Researcher: The target is bL21, a protein of the bacterial large ribosomal subunit, and the binder is a nanobody.

Target: MFAIIELGAKQFKVSPDQVFVAEKTGNTVGSTVETKVLLLSDNNKVNIGSPALSGAKVTLKVLEDCKGEKIHGFKYKKRKNYKKSWGHRQQLQKLQVVSISG

Starting binder: QVQLVESGGGSVQAGGSLRLSCAASGQTFSIDFMGWFRQAPGKEREGVAALDLDDDRTYYADSVKGRFTVSLDNAKNTVYLQMNSLKPEDTALYYCAAAVTILLRRRVTNAELYWGQGTQVTVSA

Here is the predicted structure of the unmutated complex.
């Protein structure tokens, strides 16, 4: 059993109990999040659904907040007294698939 | 990054046929799913046909069963969608998608979808 879900600007293929990492959802650790489902394969039959299968639900639990790898931004030309560097890390969350139903 | 290049779209009269292609290229990666989705104007994106590359199972939306066939050419990393007996309601922008397995730290694995730009299919009455 698996589902194709949409979370933020990305789509993921997920299975029951799977742990994965996505951009921060705006929900706190310990809370649950329901997602838009683009495709659902169940145990006995496969339903590729039109559109955002109205009876299908994928529920995620927010396990922890985390950050991606640090991204450095530099200007191509160094100026005489310019020493800035940029640190940027993506705001991510570790999520677990709690249920897939439809 | 995986690149997906779609081709084969166009205009056809009802009852006609078209064959879409989606070639995957790019870095070395593991693809475990490839499929076709479509979006008609004013409607949500819907799944059309898919191929699970782990077990070679094919999947079809009820609206296209018996008319559309998905297949894979492993040598070219290309998935095809043969569309027969086309109807005006098949008119849509057709997207190819692939689920790429990404290994993250701490043994976490993501399967993220990558999308082509879409190819238009127009079926006139």
């Amino acid at each position: 059993m698996f589902a194709i879900i949409e979370l933020g600007a990305k789509q993921f293929k997920v299975s029951p109990d799977q742990v994965f990492v996505a951009e921060k959802t705006g929900n706190t650790v310990g809370s649950t999040v329901e997602t838009k489902v683009l495709l659902l394969s169940d145990n006995n039959k496969v339903n590729i659904g039109s559109p955002a299968l109205s009876g299908a639900k994928v529920t995620l639990k927010v396990l922890e907040d985390c950050k991606g790898e640090k991204i450095h931004g530099f200007k191509y030309k160094k100026r005489k007294n310019y020493k800035k560097s940029w640190g940027h890390r993506q705001q991510l969350q570790k999520l677990q698939v709690v249920s897939i139903s439809g | 990054q995986v690149q997906l290049v779609e081709s084969g779209g166009g205009s056809v009269q009802a009852g006609g046929s078209l064959r879409l292609s989606c070639a995957a290229s790019g870095q070395t990666f593991s693809i475990d799913f490839m499929g076709w989705f479509r979006q008609a104007p004013g409607k949500e994106r819907e799944g059309v046909a898919a191929l699970d590359l782990d077990d070679d199972r094919t999947y079809y939306a009820d609206s296209v069963k018996g008319r559309f066939t998905v297949s894979l050419d492993n040598a070219k990393n290309t998935v095809y969608l043969q569309m027969n007996s086309l109807k005006p309601e098949d008119t849509a922008l057709y997207y190819c998608a692939a689920a790429v397995t990404i290994l993250l730290r701490r043994r976490v694995t993501n399967a993220e979808l990558y999308w082509g730009q879409g190819t238009q299919v127009t079926v006139s009455a």

Where is the site?

Modeller: Mostly on the target's beta strands and neighbouring loops. All structures and binding changes here are computed predictions, not measurements. Numbering runs sequentially along each chain, with no antibody scheme.

Researcher: Does T109I, in the CDR3 loop, make this binder stickier?

Modeller: No, it is predicted to be less sticky. Threonine only grazes target Q18, V19 and F20, while isoleucine rests against Q18 and F20 and pairs its backbone with V19. However, binder N110 loses its hydrogen bond to target V21, which may outweigh those gains.

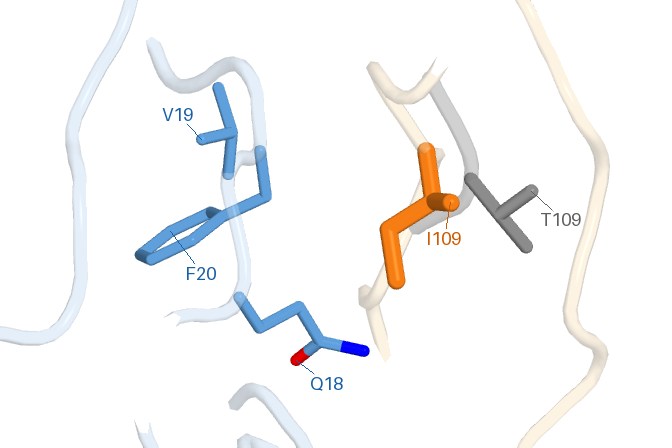
T109I beside target Q18, V19 and F20, with the old side chain gray, the new one orange and target residues blue. Here and below, any dashes link polar atoms that lie close in one sampled model; a bond that most other predictions lack is treated as absent in the text.

Researcher: Is the CDR2 variant D52R worse at binding than the starting design?

Modeller: Yes, the prediction is worse. Neither side chain holds a steady target contact, so direct contacts don't explain it.

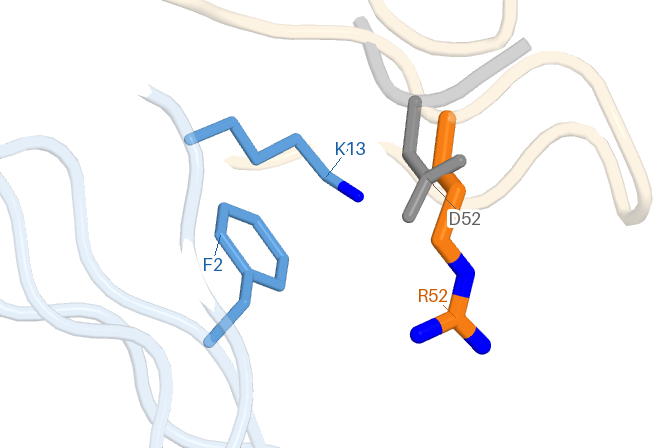
D52R with target F2 and K13.

Researcher: What is the expected effect of A99P+L104Y+N110M+L113F, all in CDR3?

Modeller: Greatly diminished binding is expected, with no reliable placement on the target. Originally, A99 touches target K13, L104 meets target V21, N110 engages target F20 and V21, and L113 nestles against target I4, Q11 and F12. No single mutation can be blamed.

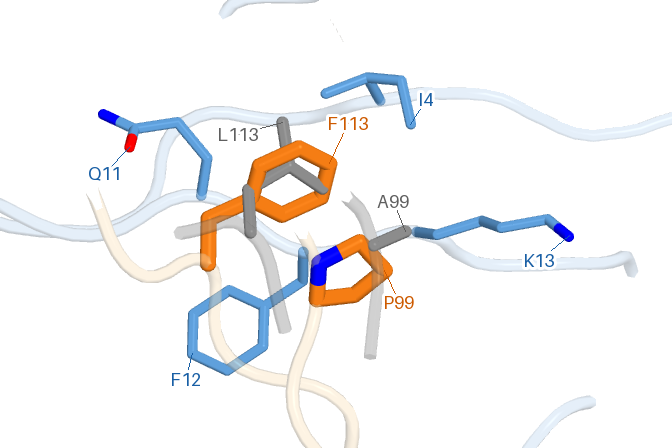
L113F and A99P with target I4, Q11, F12 and K13.

Researcher: Tell me whether F33G+V108T+N110S+L113W affects binding.

Modeller: It seems to: modelled binding weakens sharply, and the arrangement becomes uncertain. Glycine removes the CDR1 ring lying against target F2, I4 and K13, and threonine adds polarity beside target V19 and F20. Binder position 110 shrinks and 113 grows, so any of these could contribute.

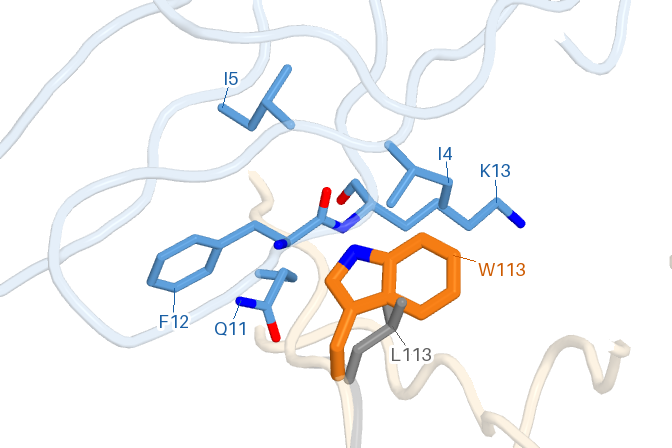
L113W laid onto the earlier pose, with target I4, Q11, F12 and K13.

Researcher: Does N110R leave the target bound more firmly?

Modeller: No, far less firmly in the prediction. Asparagine lies against target F20 and hydrogen-bonds to the backbone of V21, whereas arginine finds no lasting partner. The short amide probably suits this spacing better than a long, charged side chain.

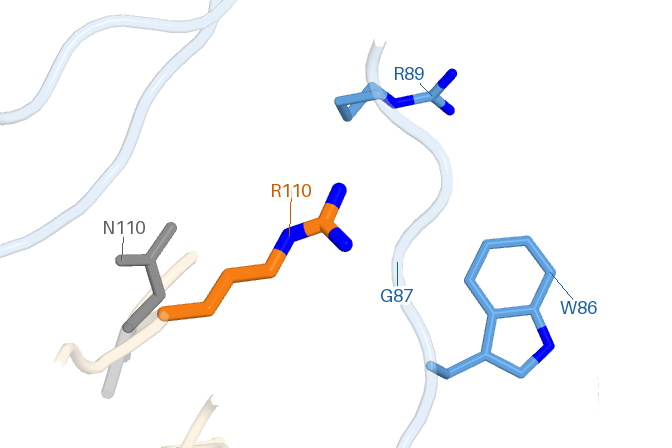
N110R, with the old binder laid onto the new pose, and target W86, G87 and R89.

Researcher: What is the net effect of T109H+L113H?

Modeller: A large predicted loss, with no dependable bound arrangement. Binder T109 has little contact to lose, but L113 sits against target I4 and F12, a greasy surface that may suit polar histidine poorly. The two effects can't be separated.

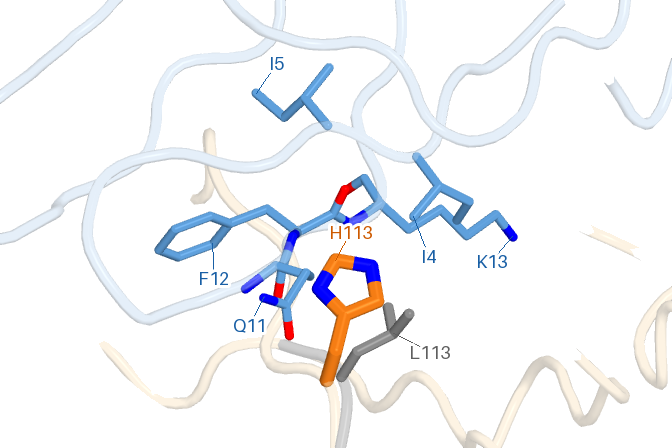
L113H laid onto the earlier pose, with target I4, Q11, F12 and K13.

Researcher: Does F33S make the binder stickier?

Modeller: No, it is computed to be much less sticky, and its position becomes unclear. Phenylalanine covers target F2, I4 and K13. Small, polar serine cannot replace that surface, which suggests the ring is an anchor.

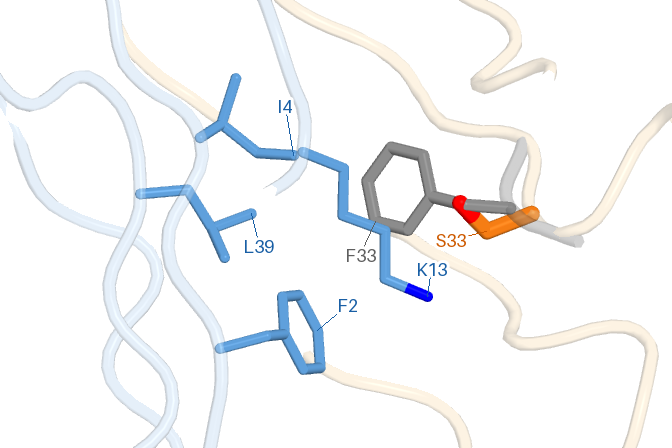
F33S laid onto the earlier pose, with target F2, I4, K13 and L39.

Researcher: Is V108F worse than the current lead?

Modeller: Yes, predicted binding is far worse. Valine fits against target V19 and F20, while phenylalanine reaches V21 and K94 instead. Binder N110 also loses its hydrogen bond to target V21, so the bulk may disturb the loop's fit.

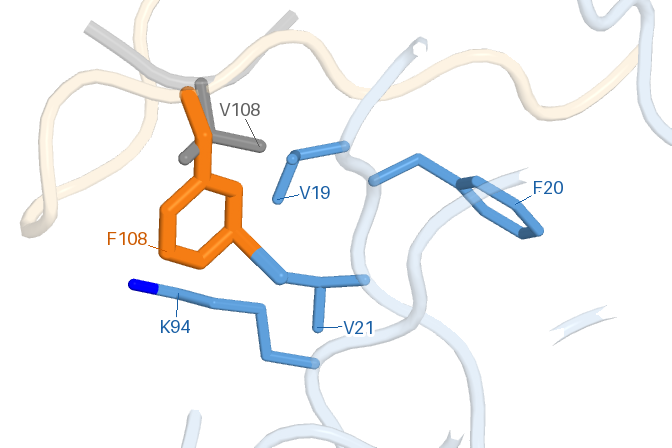
V108F with target V19, F20, V21 and K94.

Researcher: What should I expect from R57E+Y59R+A99P+L104F?

Modeller: Binding is expected to fall steeply, leaving no trustworthy pose. In CDR2, R57 has no stable contact, but Y59 leans on target F2 and V46. In CDR3, proline could constrain the backbone near target K13, and phenylalanine adds bulk near target V21. The cause remains unresolved.

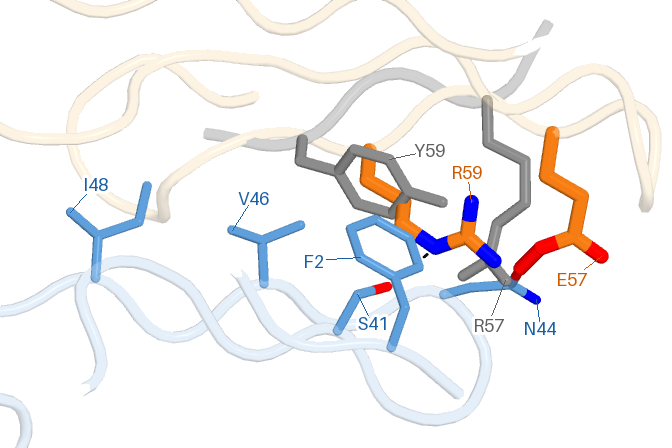
Y59R and R57E with target F2, S41, V46 and I48.

Researcher: Does A111S affect binding?

Modeller: It seems to: predicted binding improves, and this becomes the current lead. Both alanine and serine touch target K13 and form a backbone hydrogen bond with it. Serine adds a hydroxyl with little bulk, but the unchanged contacts don't explain the gain.

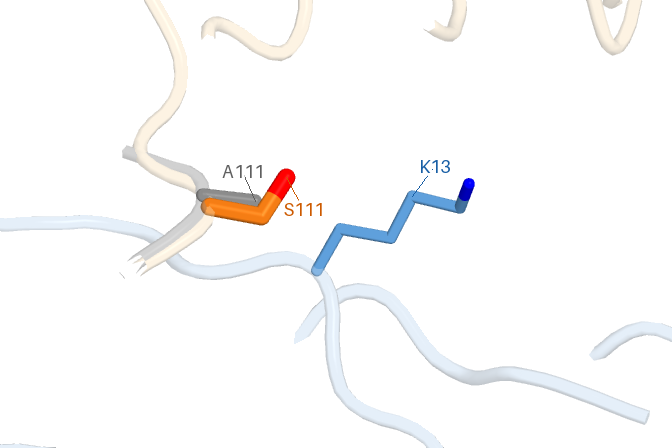
A111S with target K13.

Researcher: Does adding T101R+T109I hold the target more firmly?

Modeller: Yes, more firmly as modelled, so both join the current lead. In CDR3, position 101 has no steady contact before or after. I109 replaces threonine's glancing touch with packing and backbone pairing at target V21. Binder L104 moves to target G68 and E69, and binder D52 replaces D32 in a salt bridge with target K13. T109I alone lowers predicted binding in the starting design, so its value may depend on binder S111 or R101.

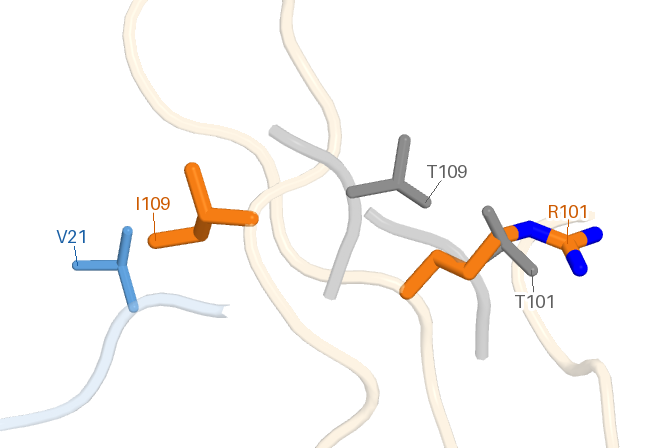
T109I and T101R with target V21.

Researcher: What is the net effect of N110I+E112D on that lead?

Modeller: A large computed loss, with no reliable placement. Isoleucine lacks the amide that bonds to target V21. Aspartate keeps the charge of binder E112 but may be too short to preserve its salt bridge to target K10 and its contact with F12. Either could matter.

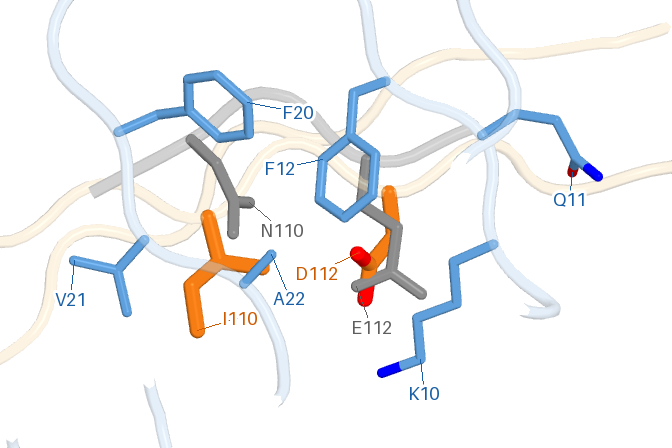
N110I and E112D with target K10, F12, F20 and V21.

Researcher: Does T58L+S111G make it stickier?

Modeller: No, much less sticky by prediction. Binder position 58 has no steady contact either way, and glycine keeps the backbone bond to target K13. Yet the pose shifts, parting binder D52 from target K13 and binder F37 from target L39. Glycine's flexibility is a possible cause, though it isn't tested alone.

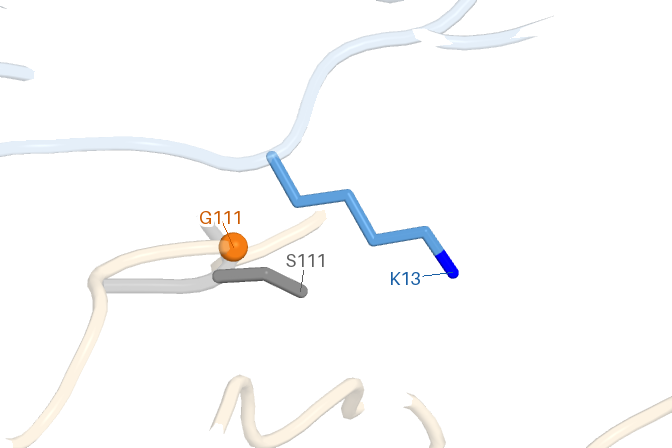
S111G with target K13.

Researcher: Is D54N+L113F worse than the current lead?

Modeller: Yes, far worse in the prediction. Binder position 54 loses its charge and its faint contact with target K13. Phenylalanine at 113 keeps target I4 and Q11 but loses F12. Binder F33 also leaves target I4, and binder D52 loses its salt bridge, suggesting a wider disturbance.

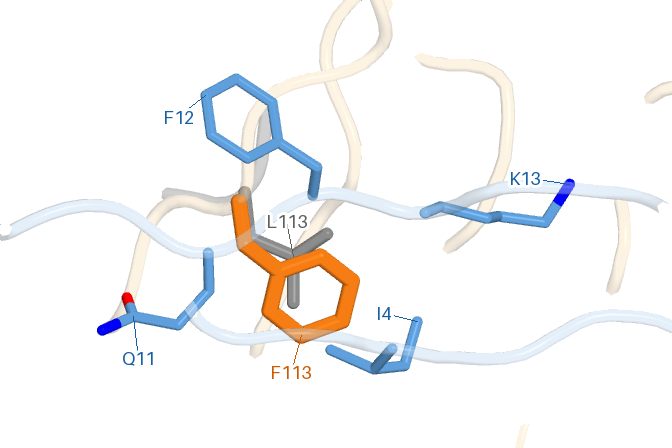
L113F with target I4, Q11, F12 and K13.

Researcher: What is the expected effect of D32N+D55G+T58I+Y59K?

Modeller: It is expected to enhance binding, and all four mutations carry forward. Tyrosine at 59 rests on target F2, S41 and V46. Lysine instead hydrogen-bonds to target S41 and the backbones of D42 and K45, while lying along V46, N47 and I48. A flexible chain tipped with an amine plausibly suits that loop's backbone oxygens.

Binder Y60 and D62 gain hydrogen bonds to target I48 and N47, respectively. Binder position 32 goes from grazing target K13 to bonding it through the binder's backbone, while 55 and 58 still lack steady contacts. The credit belongs to the group.

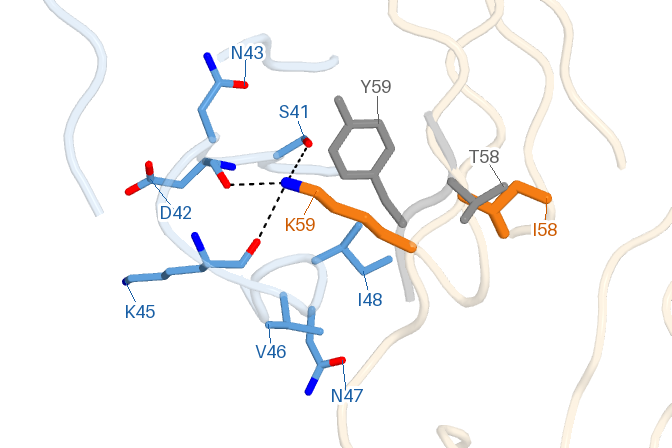
Y59K and T58I with target S41, D42, K45, V46, N47 and I48.

Researcher: Does L113F alone leave the target bound more firmly than this lead does?

Modeller: No, the predicted hold is far weaker. The backbone bond to target Q11 survives, but contact with target F12 again disappears, and binder F33 again loses target I4. The larger, flat ring apparently fits less well than branched leucine.

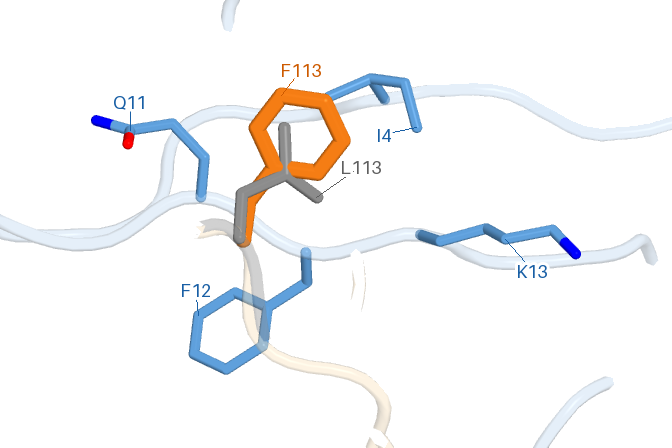
L113F beside target I4, Q11, F12 and K13.

Researcher: What is the net effect of N110Y?

Modeller: A large modelled loss. Tyrosine retains asparagine's contacts with target F12 and F20 but loses the hydrogen bond to V21. Binder K59 also loses its bonds to target S41 and K45. As with arginine, a larger side chain seems unable to replace the compact amide.

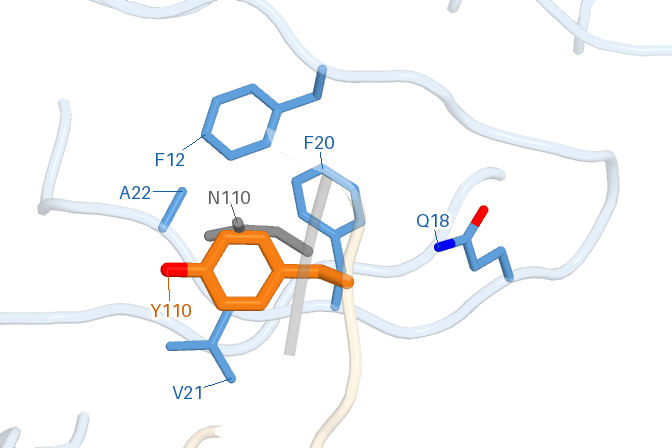
N110Y with target F12, F20 and V21.

Researcher: Which design is best overall?

Modeller: The one carrying D32N+D55G+T58I+Y59K+T101R+T109I+A111S. It is predicted to bind far better than the start, with a confidently modelled interface.

Final binder: QVQLVESGGGSVQAGGSLRLSCAASGQTFSINFMGWFRQAPGKEREGVAALDLDGDRIKYADSVKGRFTVSLDNAKNTVYLQMNSLKPEDTALYYCAAAVRILLRRRVINSELYWGQGTQVTVSA

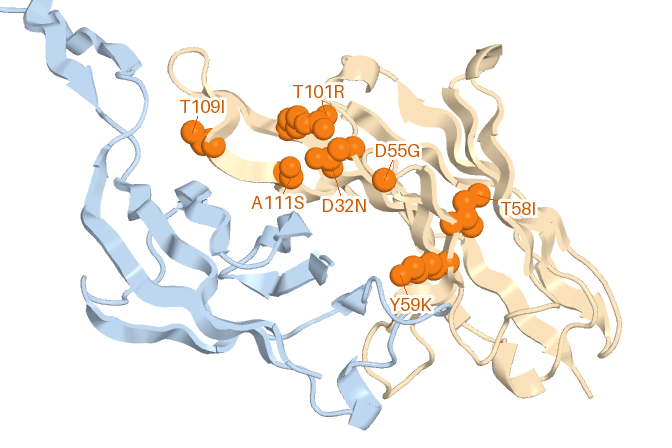
The final complex, with the target pale blue, the binder pale orange and side chains that differ from the start as orange spheres.

Researcher: What does this target want from a binder?

Modeller: The predictions favor a CDR3 whose backbone pairs with target strands: binder I109 with V21, S111 with K13, and L113 with Q11. They favor an aromatic ring at binder 33 and leucine at 113 around target I4, compact valine at binder 108, and asparagine at 110 bonding to target V21.

In the favored design, binder acids meet target lysines: E112 with K10, D52 and D54 with K13, and E44 with K36. Binder K59 hydrogen-bonds along the target loop following S41, though its benefit is seen only alongside other mutations.

The predictions argue against bulky replacements at binder 108, 110 and 113, a small polar residue at 33, and arginine at 52. Proline at 99 and glycine at 111 are also suspect, although the evidence against them comes only from combinations.